# Designing an antibody Fv against a Eubacteriales transcriptional regulator

The binder covered a mixed surface of short helices and loops on a transcriptional regulator from Eubacteriales, where acidic side chains lay beside aromatic and aliphatic ones. All structures and binding effects described here were computed, and none was measured in a laboratory.

Target sequence: MYLKRLRELREDHDLKQTDIAKLLGIHQPVYSRYERGYQNIPLEHLVKLADFYQVSLDYIFERTEEK

Starting Fv: VH: QVQLVQSGAEVKKPGSSVKVSCKASGGSISDSGISWVRQAPGQGLEWMGWISLRYRSINYAQKFQGRVIITADESSNTAYMELNSLKSEDTAVYYCAKEERRRRGGGPLRNIDALAIWGQGTMVTVSS VL: DIVLTQTPLSLPVSLGDQASISCRSSQSVGDDEIFISHHWYLQKPGQSPKLLIYKISNRASGVPDRFSGSGSGTDFTLKISRVEAEDLGVYFCSQSFLGRNWTFGAGTKLELK

Numbering is sequential along each chain. Binder residues are labelled VH or VL, and unlabelled residues belong to the target. Each round mutated the best design so far, called the reference, and was compared with it.

## Round 1

VH R54Y with VL F35E ranked far lower, and no reliable binding pose emerged. VH R54 in CDR-H2 had formed a salt bridge with D12, while VL F35 in CDR-L1 had packed against L15, D19, L23 and F52. Losing the charge pair could have hurt, as could placing a carboxylate on a largely hydrophobic patch beside acidic D19.

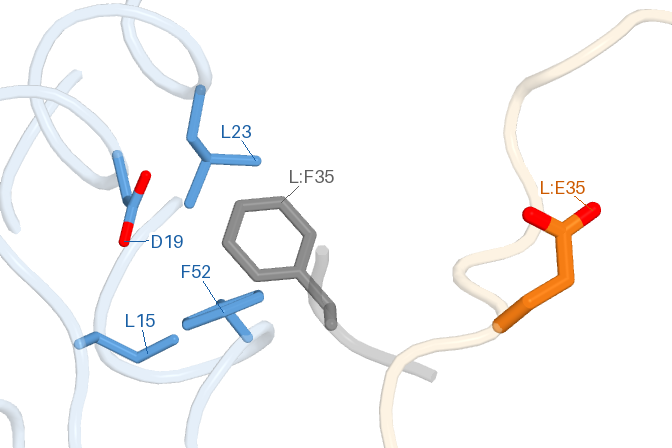
VL F35E laid onto the earlier pose, with the old side chain gray, the new one orange, and target L15, D19, L23 and F52 blue. Only one of the repeated predictions is pictured each time, with dashes for its possible hydrogen bonds; the text follows the consensus of the predictions, so the two can differ.

## Round 2

VH L53F and VH Y55F were strongly disfavored by the calculation, which left the pose uncertain. VH L53 had made no steady contact, but VH Y55 had rested against L9, D12, V55 and Y59 and hydrogen-bonded to D12. Phenylalanine lacks the hydroxyl for that bond, although the bulkier neighbor may also have disturbed CDR-H2.

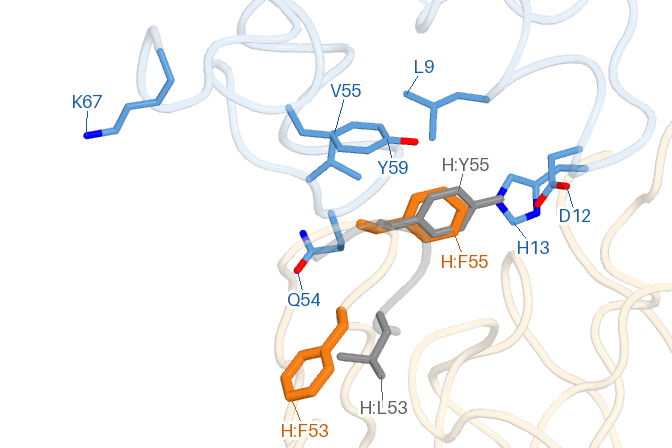
VH Y55F and VH L53F near target L9, D12, V55 and Y59.

## Round 3

With VH R54Y and VH N111S, predicted affinity decreased sharply. The serine in CDR-H3 preserved the backbone hydrogen bond to D12, but the tyrosine only grazed D12 and Y59. The lost salt bridge was the likelier cause, though neighboring contacts with E11 and D12 also disappeared.

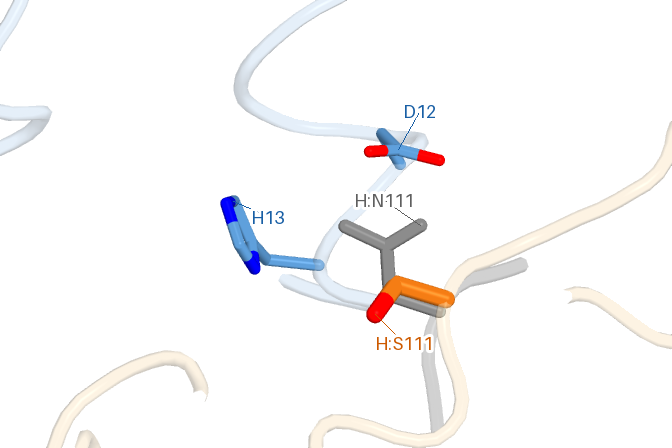
VH N111S beside target D12 and H13.

## Round 4

VH Y55P plus VH D113W ranked far lower and gave no dependable pose. Proline removed the aromatic ring and constrained the backbone, while tryptophan replaced a small CDR-H3 residue that had hydrogen-bonded to H13. Either could have disrupted the fit.

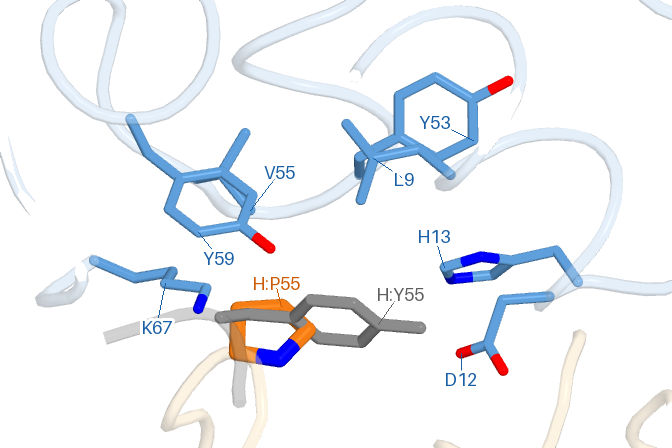
VH Y55P among target L9, D12, V55 and Y59.

## Round 5

The variant carrying VH N111Y and VL F35M was predicted to bind more weakly. The tyrosine kept the backbone bond to D12 and added packing on H13, but VH R101 lost its salt bridge to D12. Methionine retained only F52 among the phenylalanine's partners, suggesting that a flexible chain covered this patch less well than a ring.

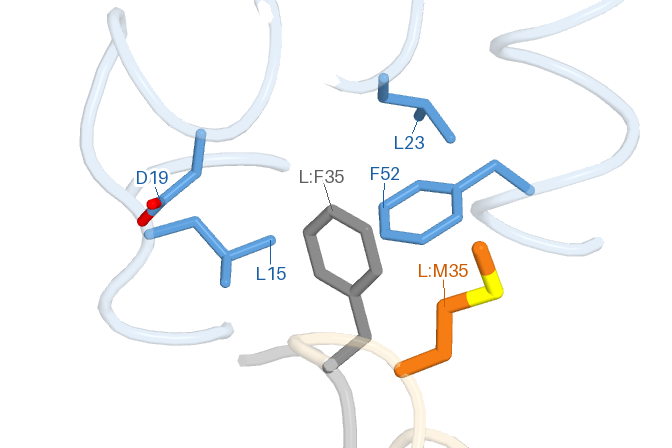
VL F35M with target L15, D19, L23 and F52.

## Round 6

VH R56T and VL F97L left predicted affinity about unchanged, and the reference stayed. Threonine packed on T64 as arginine had. In CDR-L3, the new leucine lost contact with F52, while neighboring VL L98 gained Y53. Neither original side chain appeared essential.

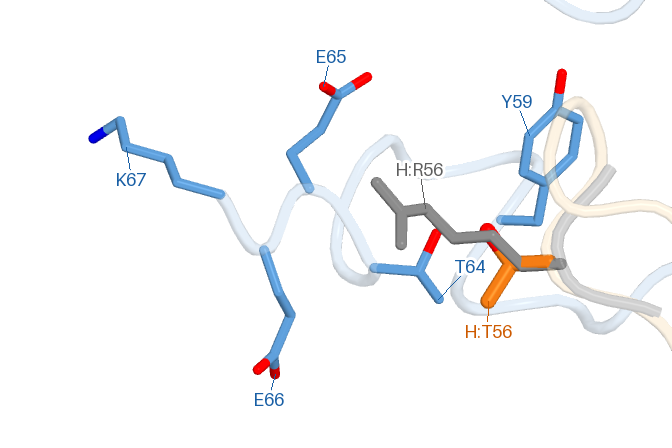
VH R56T near target T64 and E65.

## Round 7

VH L53Y together with VH R110K was expected to hurt binding. VH position 53 still made no steady contact. Lysine kept the arginine's hydrogen bond to the E11 backbone but lost its packing on that residue, a possible cost alongside any unseen effect of the tyrosine on loop shape.

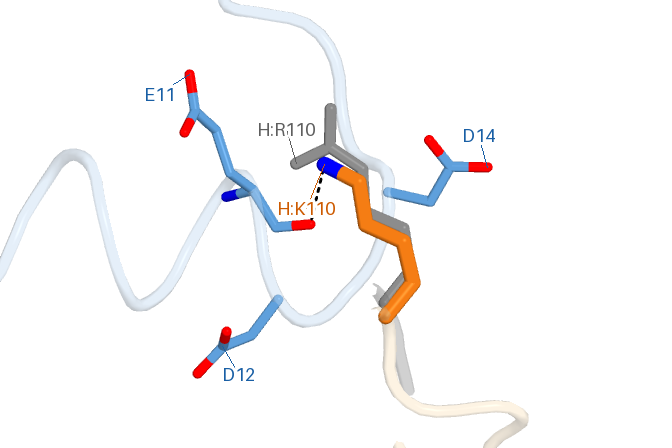
VH R110K near target E11, D12 and D14.

## Round 8

VH D113P and VL I34R were predicted to tighten binding, and both entered the reference. The isoleucine in CDR-L1 had merely packed on helical D19. Arginine kept that packing and added a salt bridge, which plausibly outweighed its closeness to positively charged K22. Proline gave up the hydrogen bond to H13, and VH Y55 now packed on that histidine.

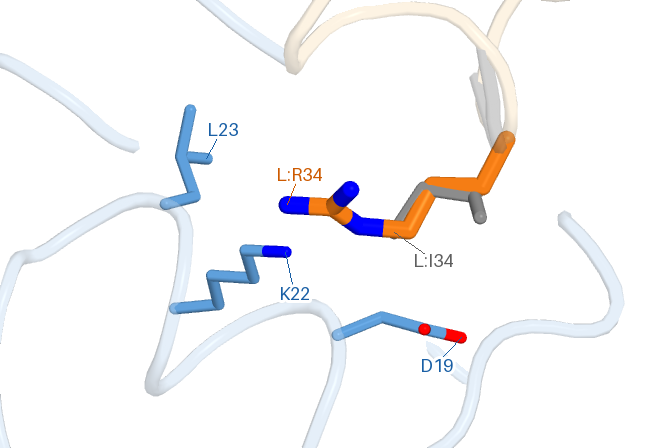
VL I34R with target D19, K22 and L23.

## Round 9

Predicted affinity increased with VH N59K and VH R110Y, and both were carried forward. In the reference, VH R110 had bonded to the E11 backbone and formed a salt bridge with D14, whereas tyrosine simply packed on D14. The lysine gave up the asparagine's hydrogen bond to Q54.

Those direct changes did not explain the gain, which may have come from resettling elsewhere. VH P108 reached E11, VL L98 reached Y53, and VL R100 exchanged its F52 and Q54 contacts for a hydrogen bond to H13.

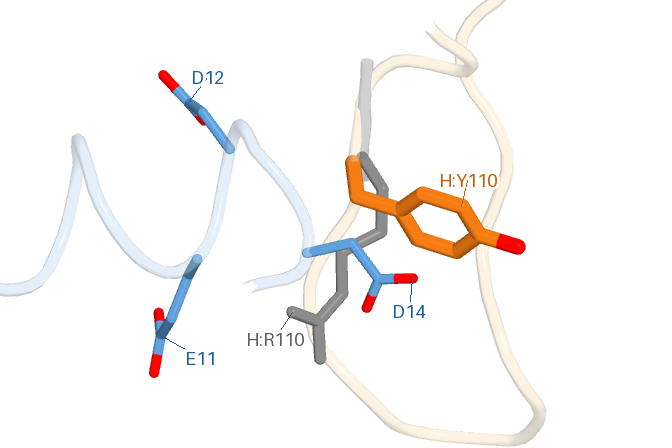
VH R110Y beside target E11, D12 and D14.

## Round 10

The calculation strongly disfavored VH Y110S with VL L98Y. Serine touched D12 instead of covering D14. The new VL tyrosine kept H13 and F52 but traded Y53 for L15, and VL N101 lost a hydrogen bond to Q54. Lost coverage in CDR-H3 or extra bulk in CDR-L3 could have been responsible.

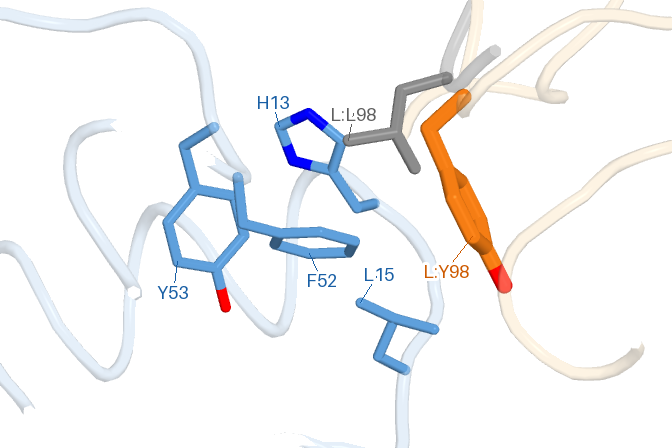
VL L98Y among target H13, L15, F52 and Y53.

## Round 11

VH Y110G and VL R100Y were predicted to bind much more weakly. Glycine left no side chain to cover D14, and VH P108 lost E11. VL R100 had hydrogen-bonded to H13 and the Y53 backbone, while its replacement engaged the F52 backbone and Q54. Both mutations thus undid parts of the arrangement reached in round 9.

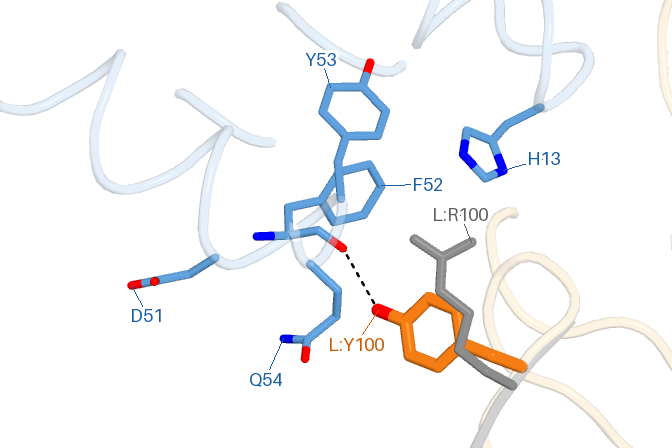
VL R100Y near target H13, F52, Y53 and Q54.

## Round 12

VH Y110K with the reversion VL R34I ranked far lower. Lysine formed a salt bridge with D14, but VH R104 lost its own, so that aspartate merely changed partners. Isoleucine still packed on D19 without pairing with its charge. This fitted a benefit from VL R34, although the double mutation could not isolate it.

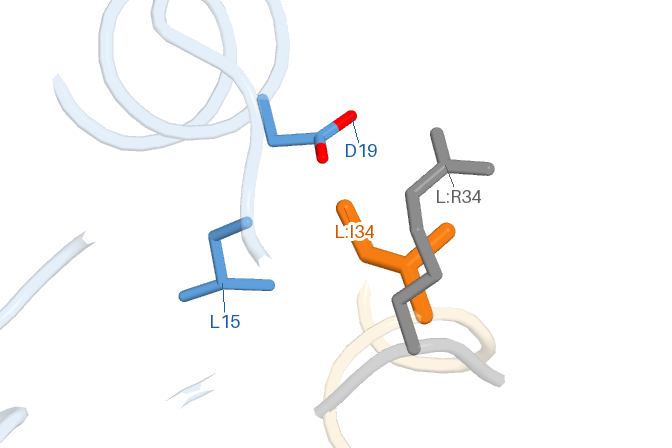
VL R34I beside target L15 and D19.

## Round 13

Predicted affinity decreased with VL F35Y and VL R100I. Tyrosine preserved packing on L15 and F52 and added a hydrogen bond to the D19 backbone. Isoleucine touched Q54 but could not replace the arginine's bonds to H13 and Y53, and VL N101 lost its bond to Q54. The weakened CDR-L3 network seemed the likelier cause.

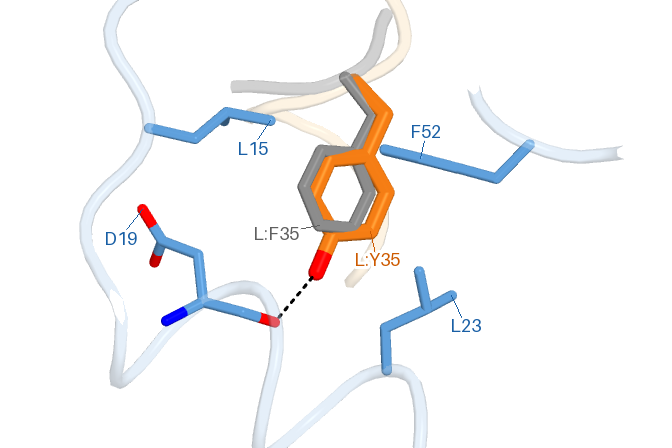
VL F35Y with target L15, D19, L23 and F52.

## Round 14

VH Y55I and VH P108R were expected to hurt binding greatly. Isoleucine kept L9 and V55 and gained a backbone bond to K67, but lost D12, H13 and Y59, suggesting that hydrophobicity alone was insufficient here. The arginine formed a salt bridge with E11 but also approached the like charge of R7.

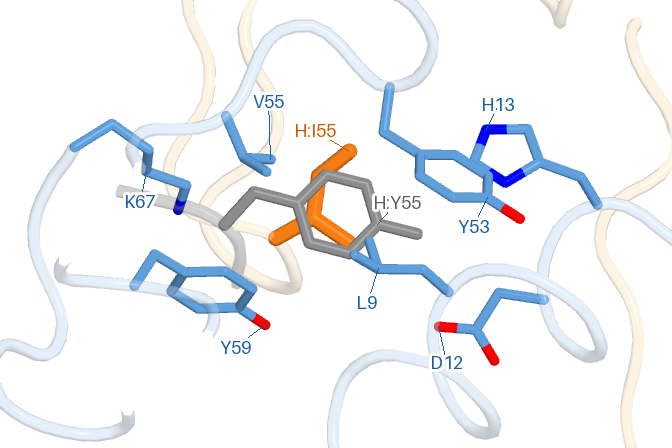
VH Y55I among target L9, D12, H13, V55, Y59 and K67.

## Round 15

VH Y55L paired with VL L98W ranked far lower, with no trustworthy pose. Leucine lacked the tyrosine's reach and hydroxyl, and tryptophan may have been too large for the space beside H13, F52 and Y53.

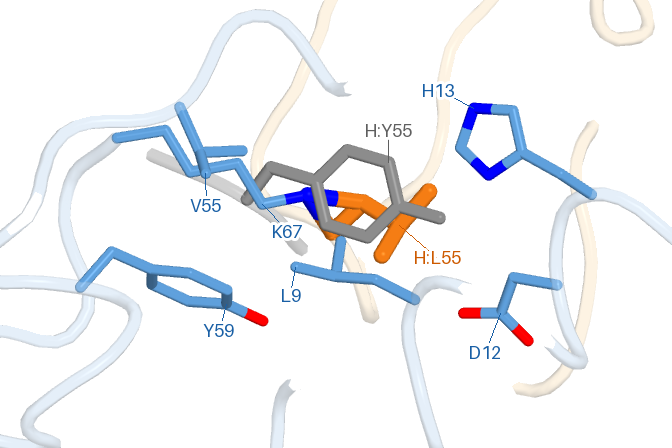
VH Y55L near target L9, D12, H13, V55 and Y59.

## Round 16

VH R54W and VH N111S were heavily disfavored, and the calculation could not settle on a pose. Both original residues had engaged D12. Serine had preserved the backbone bond in round 3, so suspicion fell mainly on replacing the arginine's charge with a neutral ring.

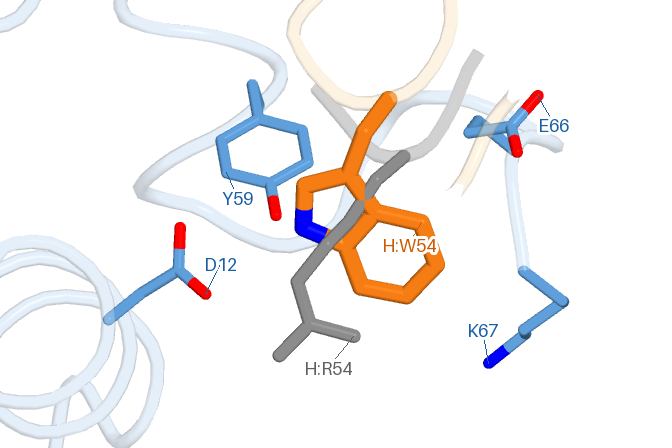
VH R54W near target D12 and Y59.

## Round 17

With VH Y55L and VH R101P, predicted affinity fell steeply and the pose was unresolved. The mutations removed side chains that had supplied a hydrogen bond and a salt bridge to D12, and proline may also have reshaped CDR-H3.

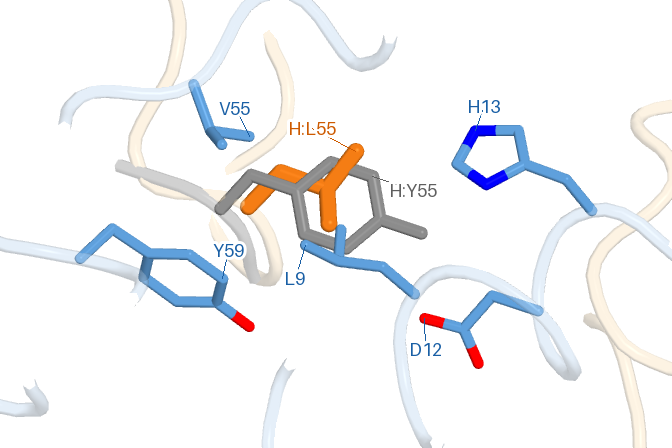
VH Y55L laid onto the earlier pose, with target L9, D12, H13, V55 and Y59.

## Round 18

VL D31E and VL K55R ranked lower. The aspartate had only brushed K22, and glutamate made no steady contact. In CDR-L2, arginine turned a marginal contact with D14 into a salt bridge. These contacts did not account for the decline.

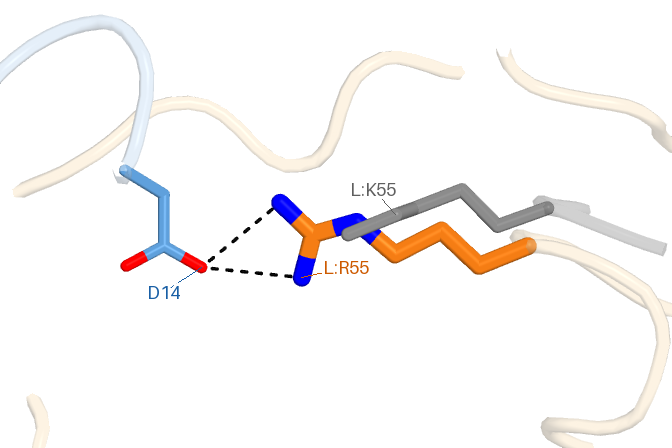
VL K55R beside target D14.

## What the target wants from a binder

The best design came from round 9 and ranked far above the start, with a confidently modelled interface. It carried VH N59K, VH R110Y, VH D113P and VL I34R.

Final Fv: VH: QVQLVQSGAEVKKPGSSVKVSCKASGGSISDSGISWVRQAPGQGLEWMGWISLRYRSIKYAQKFQGRVIITADESSNTAYMELNSLKSEDTAVYYCAKEERRRRGGGPLYNIPALAIWGQGTMVTVSS VL: DIVLTQTPLSLPVSLGDQASISCRSSQSVGDDERFISHHWYLQKPGQSPKLLIYKISNRASGVPDRFSGSGSGTDFTLKISRVEAEDLGVYFCSQSFLGRNWTFGAGTKLELK

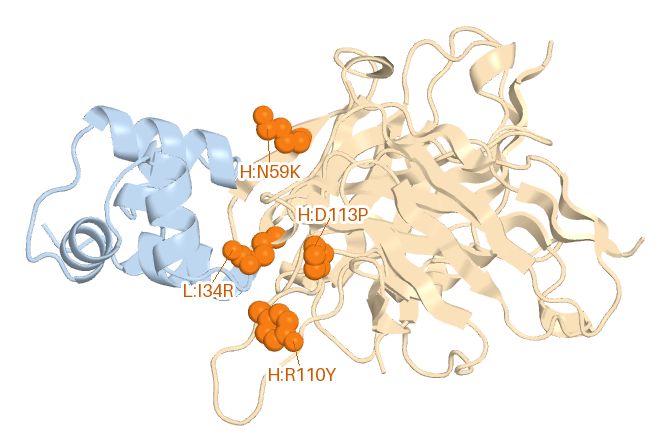
The final complex, with the target pale blue, the binder pale orange and the mutated side chains as orange spheres.

Because mutations came in pairs, each position's role remained an inference. The predictions favored surrounding D12 with arginines at VH 54 and VH 101, a backbone hydrogen bond from VH 111, and a tyrosine at VH 55 that also covered L9, H13, V55 and Y59. At D14, they favored VH R104 for charge pairing and VH Y110 for packing.

On the light chain, the favored arrangement placed an arginine at VL 34 opposite D19, a phenylalanine at VL 35 on L15 and F52, and a leucine at VL 98 against H13, F52 and Y53. An arginine at VL 100 supplied hydrogen bonds to H13 and the Y53 backbone. VH 56 and VL 97 appeared more tolerant.

The calculations argued against neutral rings at VH 54, any tested replacement of VH Y55, very small residues at VH 110, an acid at VL 35 and large aromatics at VL 98. An extra salt bridge did not reliably raise predicted affinity, and the favored designs kept the network around D12 and the neighboring hydrophobic packing together.